# Antibody replacements against a CoA-binding domain-containing protein

The target was a CoA-binding domain-containing protein from Bacteroidota.

Target sequence: MKKTLVLGASENPTRVSYDAVRRLRAKGHEVLAVGLREANIFGVDIQKGQPQIEAVDTITLYLNPERQKEYYDYILGLQPKRIIFNPGTENFELLRMAKEKGIETEIACTLVMLSVGHY

Starting antibody Fv, with heavy (HC) and light (LC) chains each numbered sequentially: VH: QVQLVQSGAEVKKPGSSVKVSCKASGYTSPLLFINWVRQAPGQGLEYLGIIEIDTGIPNYNEKFKGRVTITADKSTSTAYMELSSLRSEDTAVYYCARQDLYYYGSDSGLDVWGQGTMVTVSS VL: DVVMTQSPLSLPVTLGQPASISCRSSQSLLDMENVNALYWFQQRPGQSPRRLIYQASNRASGVPDRFSGSGSGTDFTLKISRVEAEDVGVYYCMQDLTATPTFGQGTKLEIK

Predicted complex (target, then binder):
Amino acid sequence: MKKTLVLGASENPTRVSYDAVRRLRAKGHEVLAVGLREANIFGVDIQKGQPQIEAVDTITLYLNPERQKEYYDYILGLQPKRIIFNPGTENFELLRMAKEKGIETEIACTLVMLSVGHY
Amino acid sequence: QVQLVQSGAEVKKPGSSVKVSCKASGYTSPLLFINWVRQAPGQGLEYLGIIEIDTGIPNYNEKFKGRVTITADKSTSTAYMELSSLRSEDTAVYYCARQDLYYYGSDSGLDVWGQGTMVTVSS
Amino acid sequence: DVVMTQSPLSLPVTLGQPASISCRSSQSLLDMENVNALYWFQQRPGQSPRRLIYQASNRASGVPDRFSGSGSGTDFTLKISRVEAEDVGVYYCMQDLTATPTFGQGTKLEIK
């Protein structure tokens, strides 16, 4: 099981990040969520800002490259084992910085990875 | 072409319940979400809630939580909205509307609407 | 809840002339993807609503190019470049950013 930060989480049930939190929890992963508005979905608190998180395995991105810029230091400082760039979030600049720090990077859909057992 | 076909008009007494159905037909892809919206005579649109067909998981406008129940039958691609403890101010046309899962830049948001179901609440 | 405020509420227009409808939200509708979760619907007399614009500025399939949407954040506009008789009806903006979508009050467009 992989402790996962969903960055760009939303309380709107039609958003992919909402479904990502649901499916990660259903598969037994520990899930943390950061987004624009505070809420609780599936027992997970969506937090604003850049909260301190320990020992995160995977950061899955649900925010566009421009929004990612304010999170570079936060993301890299968490020292995850892996960053997943979901569709629409691909960011070569952050990907390069992550690789330079030995962080694994994947350009993939988290929902697909969960559904086929490759998460 | 996707069509949403709703059940017929209903006349109800105060205190009773109504259950409106919304069946997706004529489509070539799965239906992800059905929203419910109502419109009292001469008034604007008011959101009731949503259901994801595959999971049966609903989300409600808090204003109606406790009185509205939204369910789905995945095998028939049909959503249902039940409103209980009816009052005269619940007299409205009730619409269902489809929505796909939102992706970055994808088309989303109530793209196909049912024909509406008139619910009249009178003594 | 996000409050959506439309103006004007009544809009008489001469055939062939432009029309403009304003929608203001009580908070920014930009999401984490910098997409405005703002939608426009048209409801002709006796009909179900029809989506015109999604994500503030994208015209839905089958919508004539005389309809356009613009704006960002909290201020949005629907424009009709040349009003036709078939454009009579009520126009609604809607936000779909939060867990509970909300609609504006509606703008009734009529031909003078």

All structures and binding outcomes described here were computed rather than measured.

## Round 1: HC position 33

The predicted effect of F to I at HC position 33 was strongly unfavorable. The phenylalanine had rested against target P13 and T14, whereas the isoleucine variant could not be placed reliably on the target. A flat ring probably suited the proline surface better than a branched side chain.

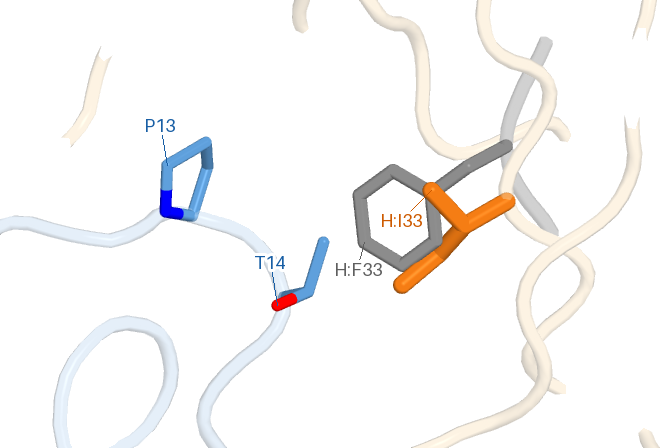
F to I at HC position 33 beside target P13 and T14, with the old side chain gray, the new one orange and target residues blue. These views use one predicted model apiece and draw its polar contacts as dashes; the text counts only contacts that most of the models share.

## Round 2: HC position 33

F to N at HC position 33 was unfavorable for predicted binding. The antibody shifted, and asparagine hydrogen-bonded to target D19 instead of covering P13 and T14. HC E52 gained salt bridges to target R22 and R23, but HC Q99 and L101 lost hold of target T14. The new contacts apparently could not compensate, and phenylalanine stayed.

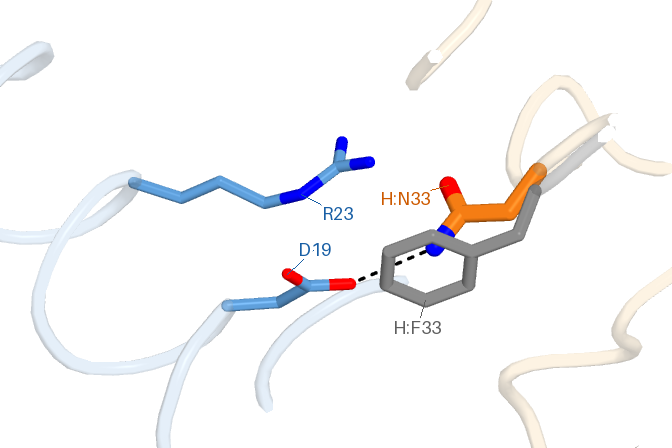
F to N at HC position 33 with target D19 and R23, the old binder superimposed on the new pose.

## Round 3: LC position 31

For D to N at LC position 31, the model indicated severely impaired binding. The backbone hydrogen bond to target R67 survived, but hydrogen bonds from LC D96 to target N12 and from LC L97 to target R37 were lost. The negative charge may have mattered indirectly, since the residue's own contact did not explain the decline.

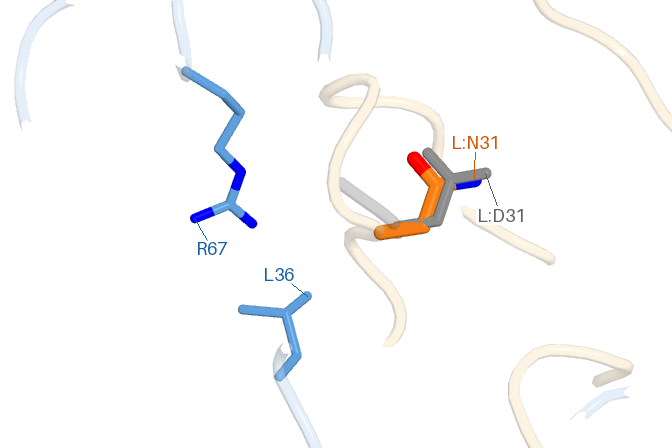
D to N at LC position 31, with target L36 and R67.

## Round 4: HC position 57

When I to L at HC position 57 was tried, modelled binding held about steady. Both isomers only grazed target R22, suggesting that branching mattered little at this peripheral site. The starting sequence remained the best design so far.

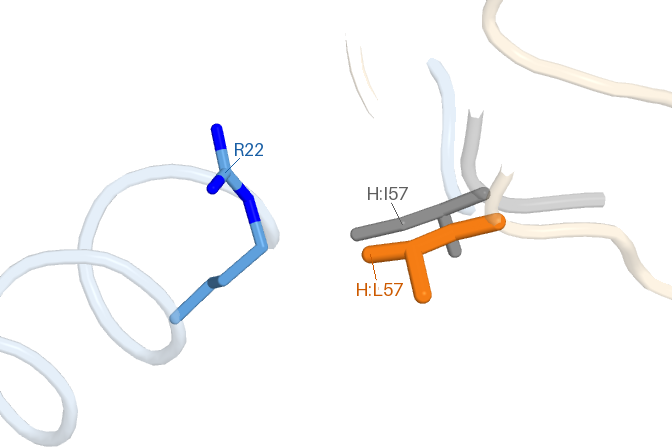
I to L at HC position 57, with target R22.

## Round 5: LC position 34

Introducing N to D at LC position 34 improved the antibody's predicted grip. Asparagine had hydrogen-bonded to target R67; aspartate formed a salt bridge with it and a hydrogen bond to target N64. Nearby, LC M32 gained contact with target Y71. Complementing the arginine's charge without adding bulk was the likely benefit, and the replacement was carried forward.

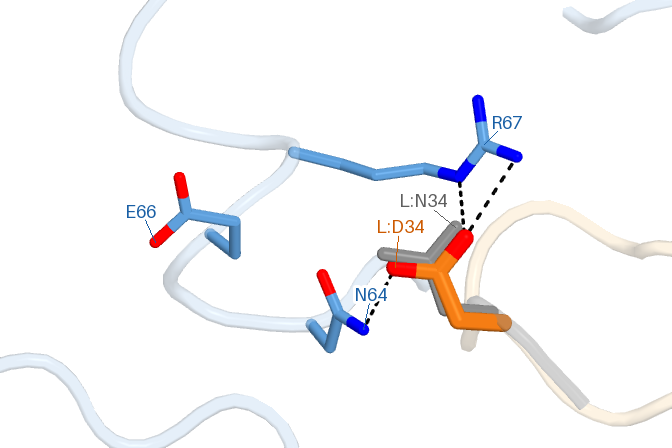
N to D at LC position 34, with target N64, E66 and R67.

## Round 6: LC position 34

The computed effect of D to T at LC position 34 was strongly unfavorable. Threonine made a backbone hydrogen bond to target N64 but gave up the salt bridge to R67, and neighboring loop contacts rearranged. Both neutral residues examined here fell short of aspartate, pointing to a preference for negative charge; threonine's branching may have added a further cost.

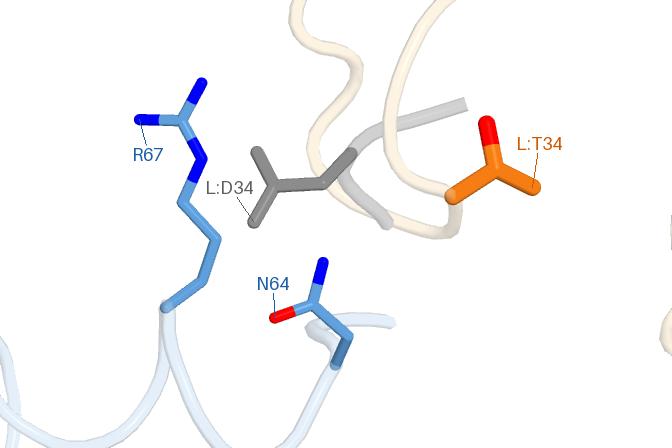
D to T at LC position 34, with target N64 and R67.

## Round 7: LC position 97

L to S at LC position 97 was roughly neutral for predicted binding. Leucine had lain against target R37 and made a backbone hydrogen bond to target N12. Serine exchanged these for a backbone hydrogen bond to R37, apparently an even trade. Leucine was retained.

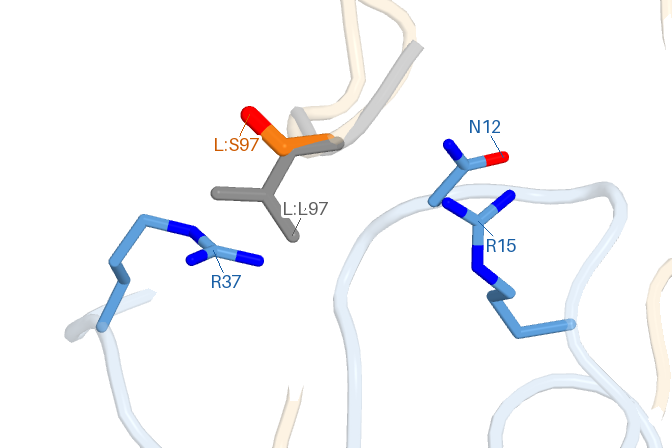
L to S at LC position 97, with target N12, R15 and R37.

## Round 8: LC position 32

For M to D at LC position 32, the model returned greatly impaired binding. Methionine had nestled among target G8, G35, L36, L63, R67 and Y71, its backbone hydrogen-bonded to that of N64. Aspartate kept only the contacts with G8, L36 and L63. It was probably too short to fill this pocket, and its charge costly to bury beside leucines.

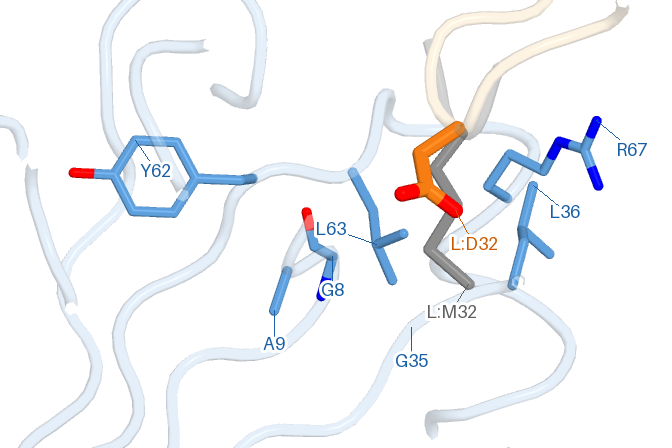
M to D at LC position 32, with target G8, G35, L36, L63 and R67.

## Round 9: LC position 33

When E to Q at LC position 33 was tried, predicted binding rose. Both residues made the same backbone hydrogen bond to target N64, so the contacts left the gain unexplained. One possibility was that a neutral amide shed water more readily than a carboxylate. LC Q33 joined D34 in the best design so far.

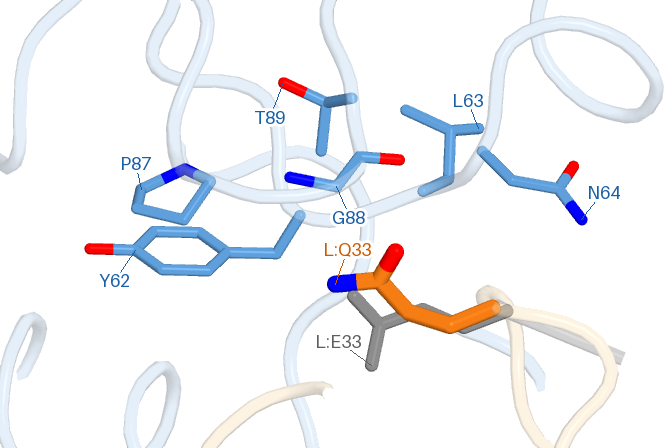
E to Q at LC position 33, with target Y62, L63, N64 and P87 through T89.

## Round 10: LC position 37

Grafting A to W at LC position 37 onto the best design so far tightened its modelled grip. Alanine had scarcely reached target R15, whereas tryptophan lay against it. HC L101 also gained contact with that arginine, HC Y104 with target P87, and LC Q33 with target L63, although hydrogen bonds to target T14 and N12 were lost. Aromatic rings pair well with arginine's flat, cationic end, which plausibly explained the gain. The tryptophan was kept.

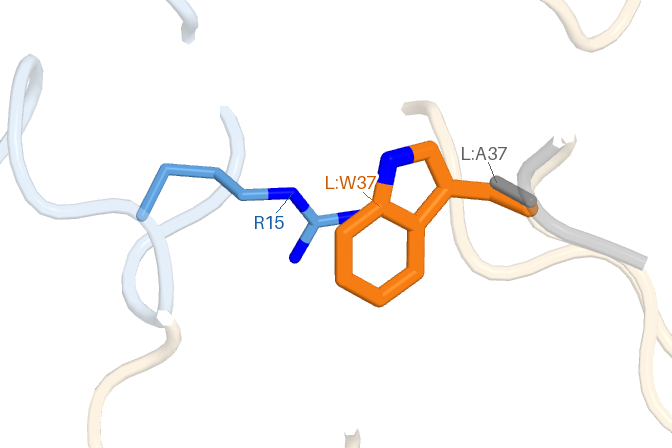
A to W at LC position 37, with target R15.

## Round 11: LC position 31

The predicted effect of D to W at LC position 31 was highly unfavorable. Tryptophan pressed against target A9, S10 and L36, but the backbone hydrogen bond to R67 disappeared. Its neighbor LC M32 lost both its backbone bond to target N64 and its contact with Y71. The bulky ring probably disturbed the loop and, like asparagine earlier, removed a potentially useful charge.

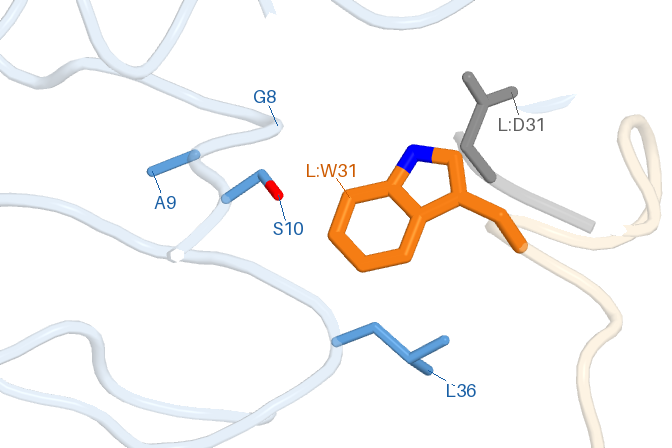
D to W at LC position 31, with target G8, A9, S10 and L36.

## Round 12: HC position 102

Y to F at HC position 102 was essentially neutral for computed binding. Both residues leaned on target R15 and formed main-chain hydrogen bonds with T14 and V16. None of these contacts required the hydroxyl, but removing it offered no evident advantage, so tyrosine stayed.

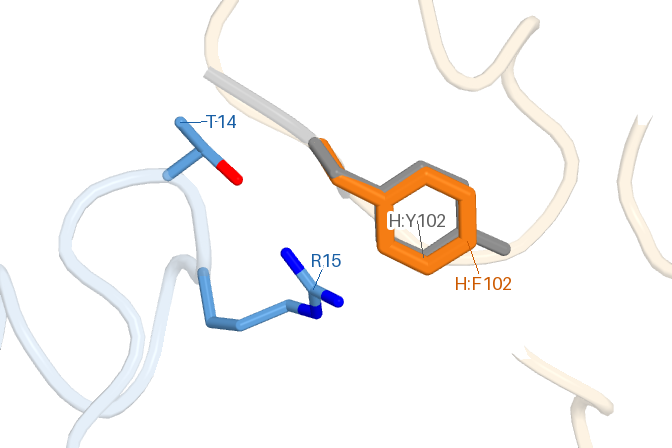
Y to F at HC position 102, with target T14 and R15.

## Round 13: HC position 101

For L to W at HC position 101, the model showed largely unaltered binding. Tryptophan preserved leucine's contacts with target T14 and R15 and exchanged V16 for D19. The site seemed to accommodate extra bulk without rewarding it, and the replacement was not adopted.

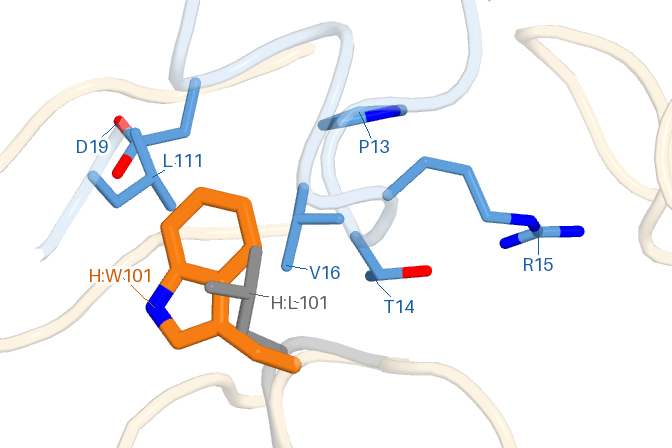
L to W at HC position 101, with target T14, R15, V16 and D19.

## Round 14: HC position 99

When Q to S at HC position 99 was tried, predicted binding hardly moved. Glutamine had sat against target T14, which the shorter serine only brushed. Its hydrogen bond to that threonine had already gone in round 10, perhaps leaving little to lose. Glutamine remained.

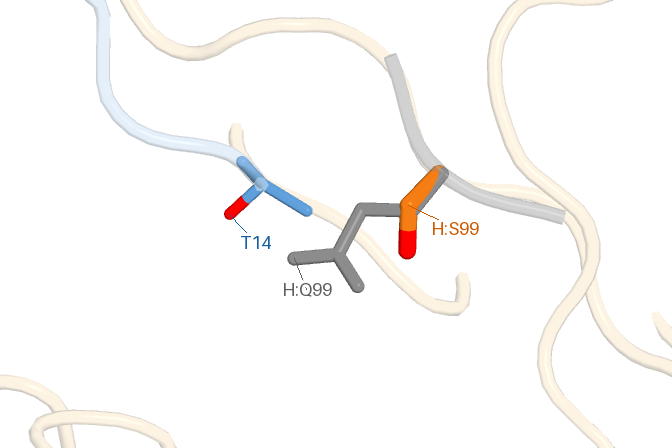
Q to S at HC position 99, with target T14.

## Round 15: HC position 50

Introducing I to L at HC position 50 left the predicted grip about the same. Either side chain made nonpolar contact with target P13, suggesting that the exact shape was unimportant here. Isoleucine was retained.

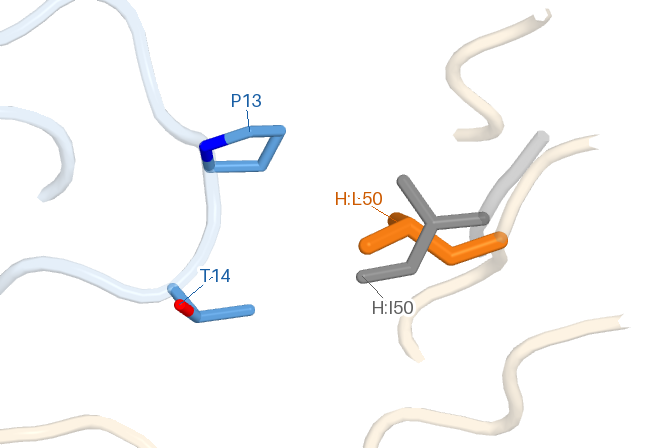
I to L at HC position 50, with target P13 and T14.

## The final design and the target's preferences

The best design overall carried three LC replacements: E to Q at position 33, N to D at position 34 and A to W at position 37. Its predicted binding was far better than that of the start, and its interface was modelled with confidence.

Final sequences: VH: QVQLVQSGAEVKKPGSSVKVSCKASGYTSPLLFINWVRQAPGQGLEYLGIIEIDTGIPNYNEKFKGRVTITADKSTSTAYMELSSLRSEDTAVYYCARQDLYYYGSDSGLDVWGQGTMVTVSS VL: DVVMTQSPLSLPVTLGQPASISCRSSQSLLDMQDVNWLYWFQQRPGQSPRRLIYQASNRASGVPDRFSGSGSGTDFTLKISRVEAEDVGVYYCMQDLTATPTFGQGTKLEIK

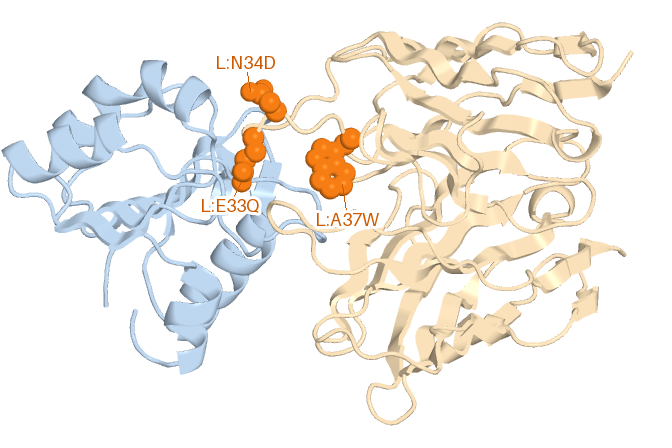
The final complex, with the target pale blue, the antibody pale orange and side chains differing from the start as orange spheres.

In the first LC binding loop, the predictions favored aspartate at position 31, a long nonpolar methionine at 32 beside target L36 and L63, neutral glutamine at 33, aspartate at 34 to pair with target R67, and a broad aromatic ring at 37 against target R15. On the HC, they favored phenylalanine at position 33 over target P13 and T14. LC D96 also formed a salt bridge with target R15, but was never varied.

The predictions tolerated the alternatives tried at HC positions 50, 57, 99, 101 and 102 and at LC position 97. They argued against removing the ring of HC F33, giving up either LC D31 or D34, and placing a short, charged side chain in the pocket occupied by LC M32.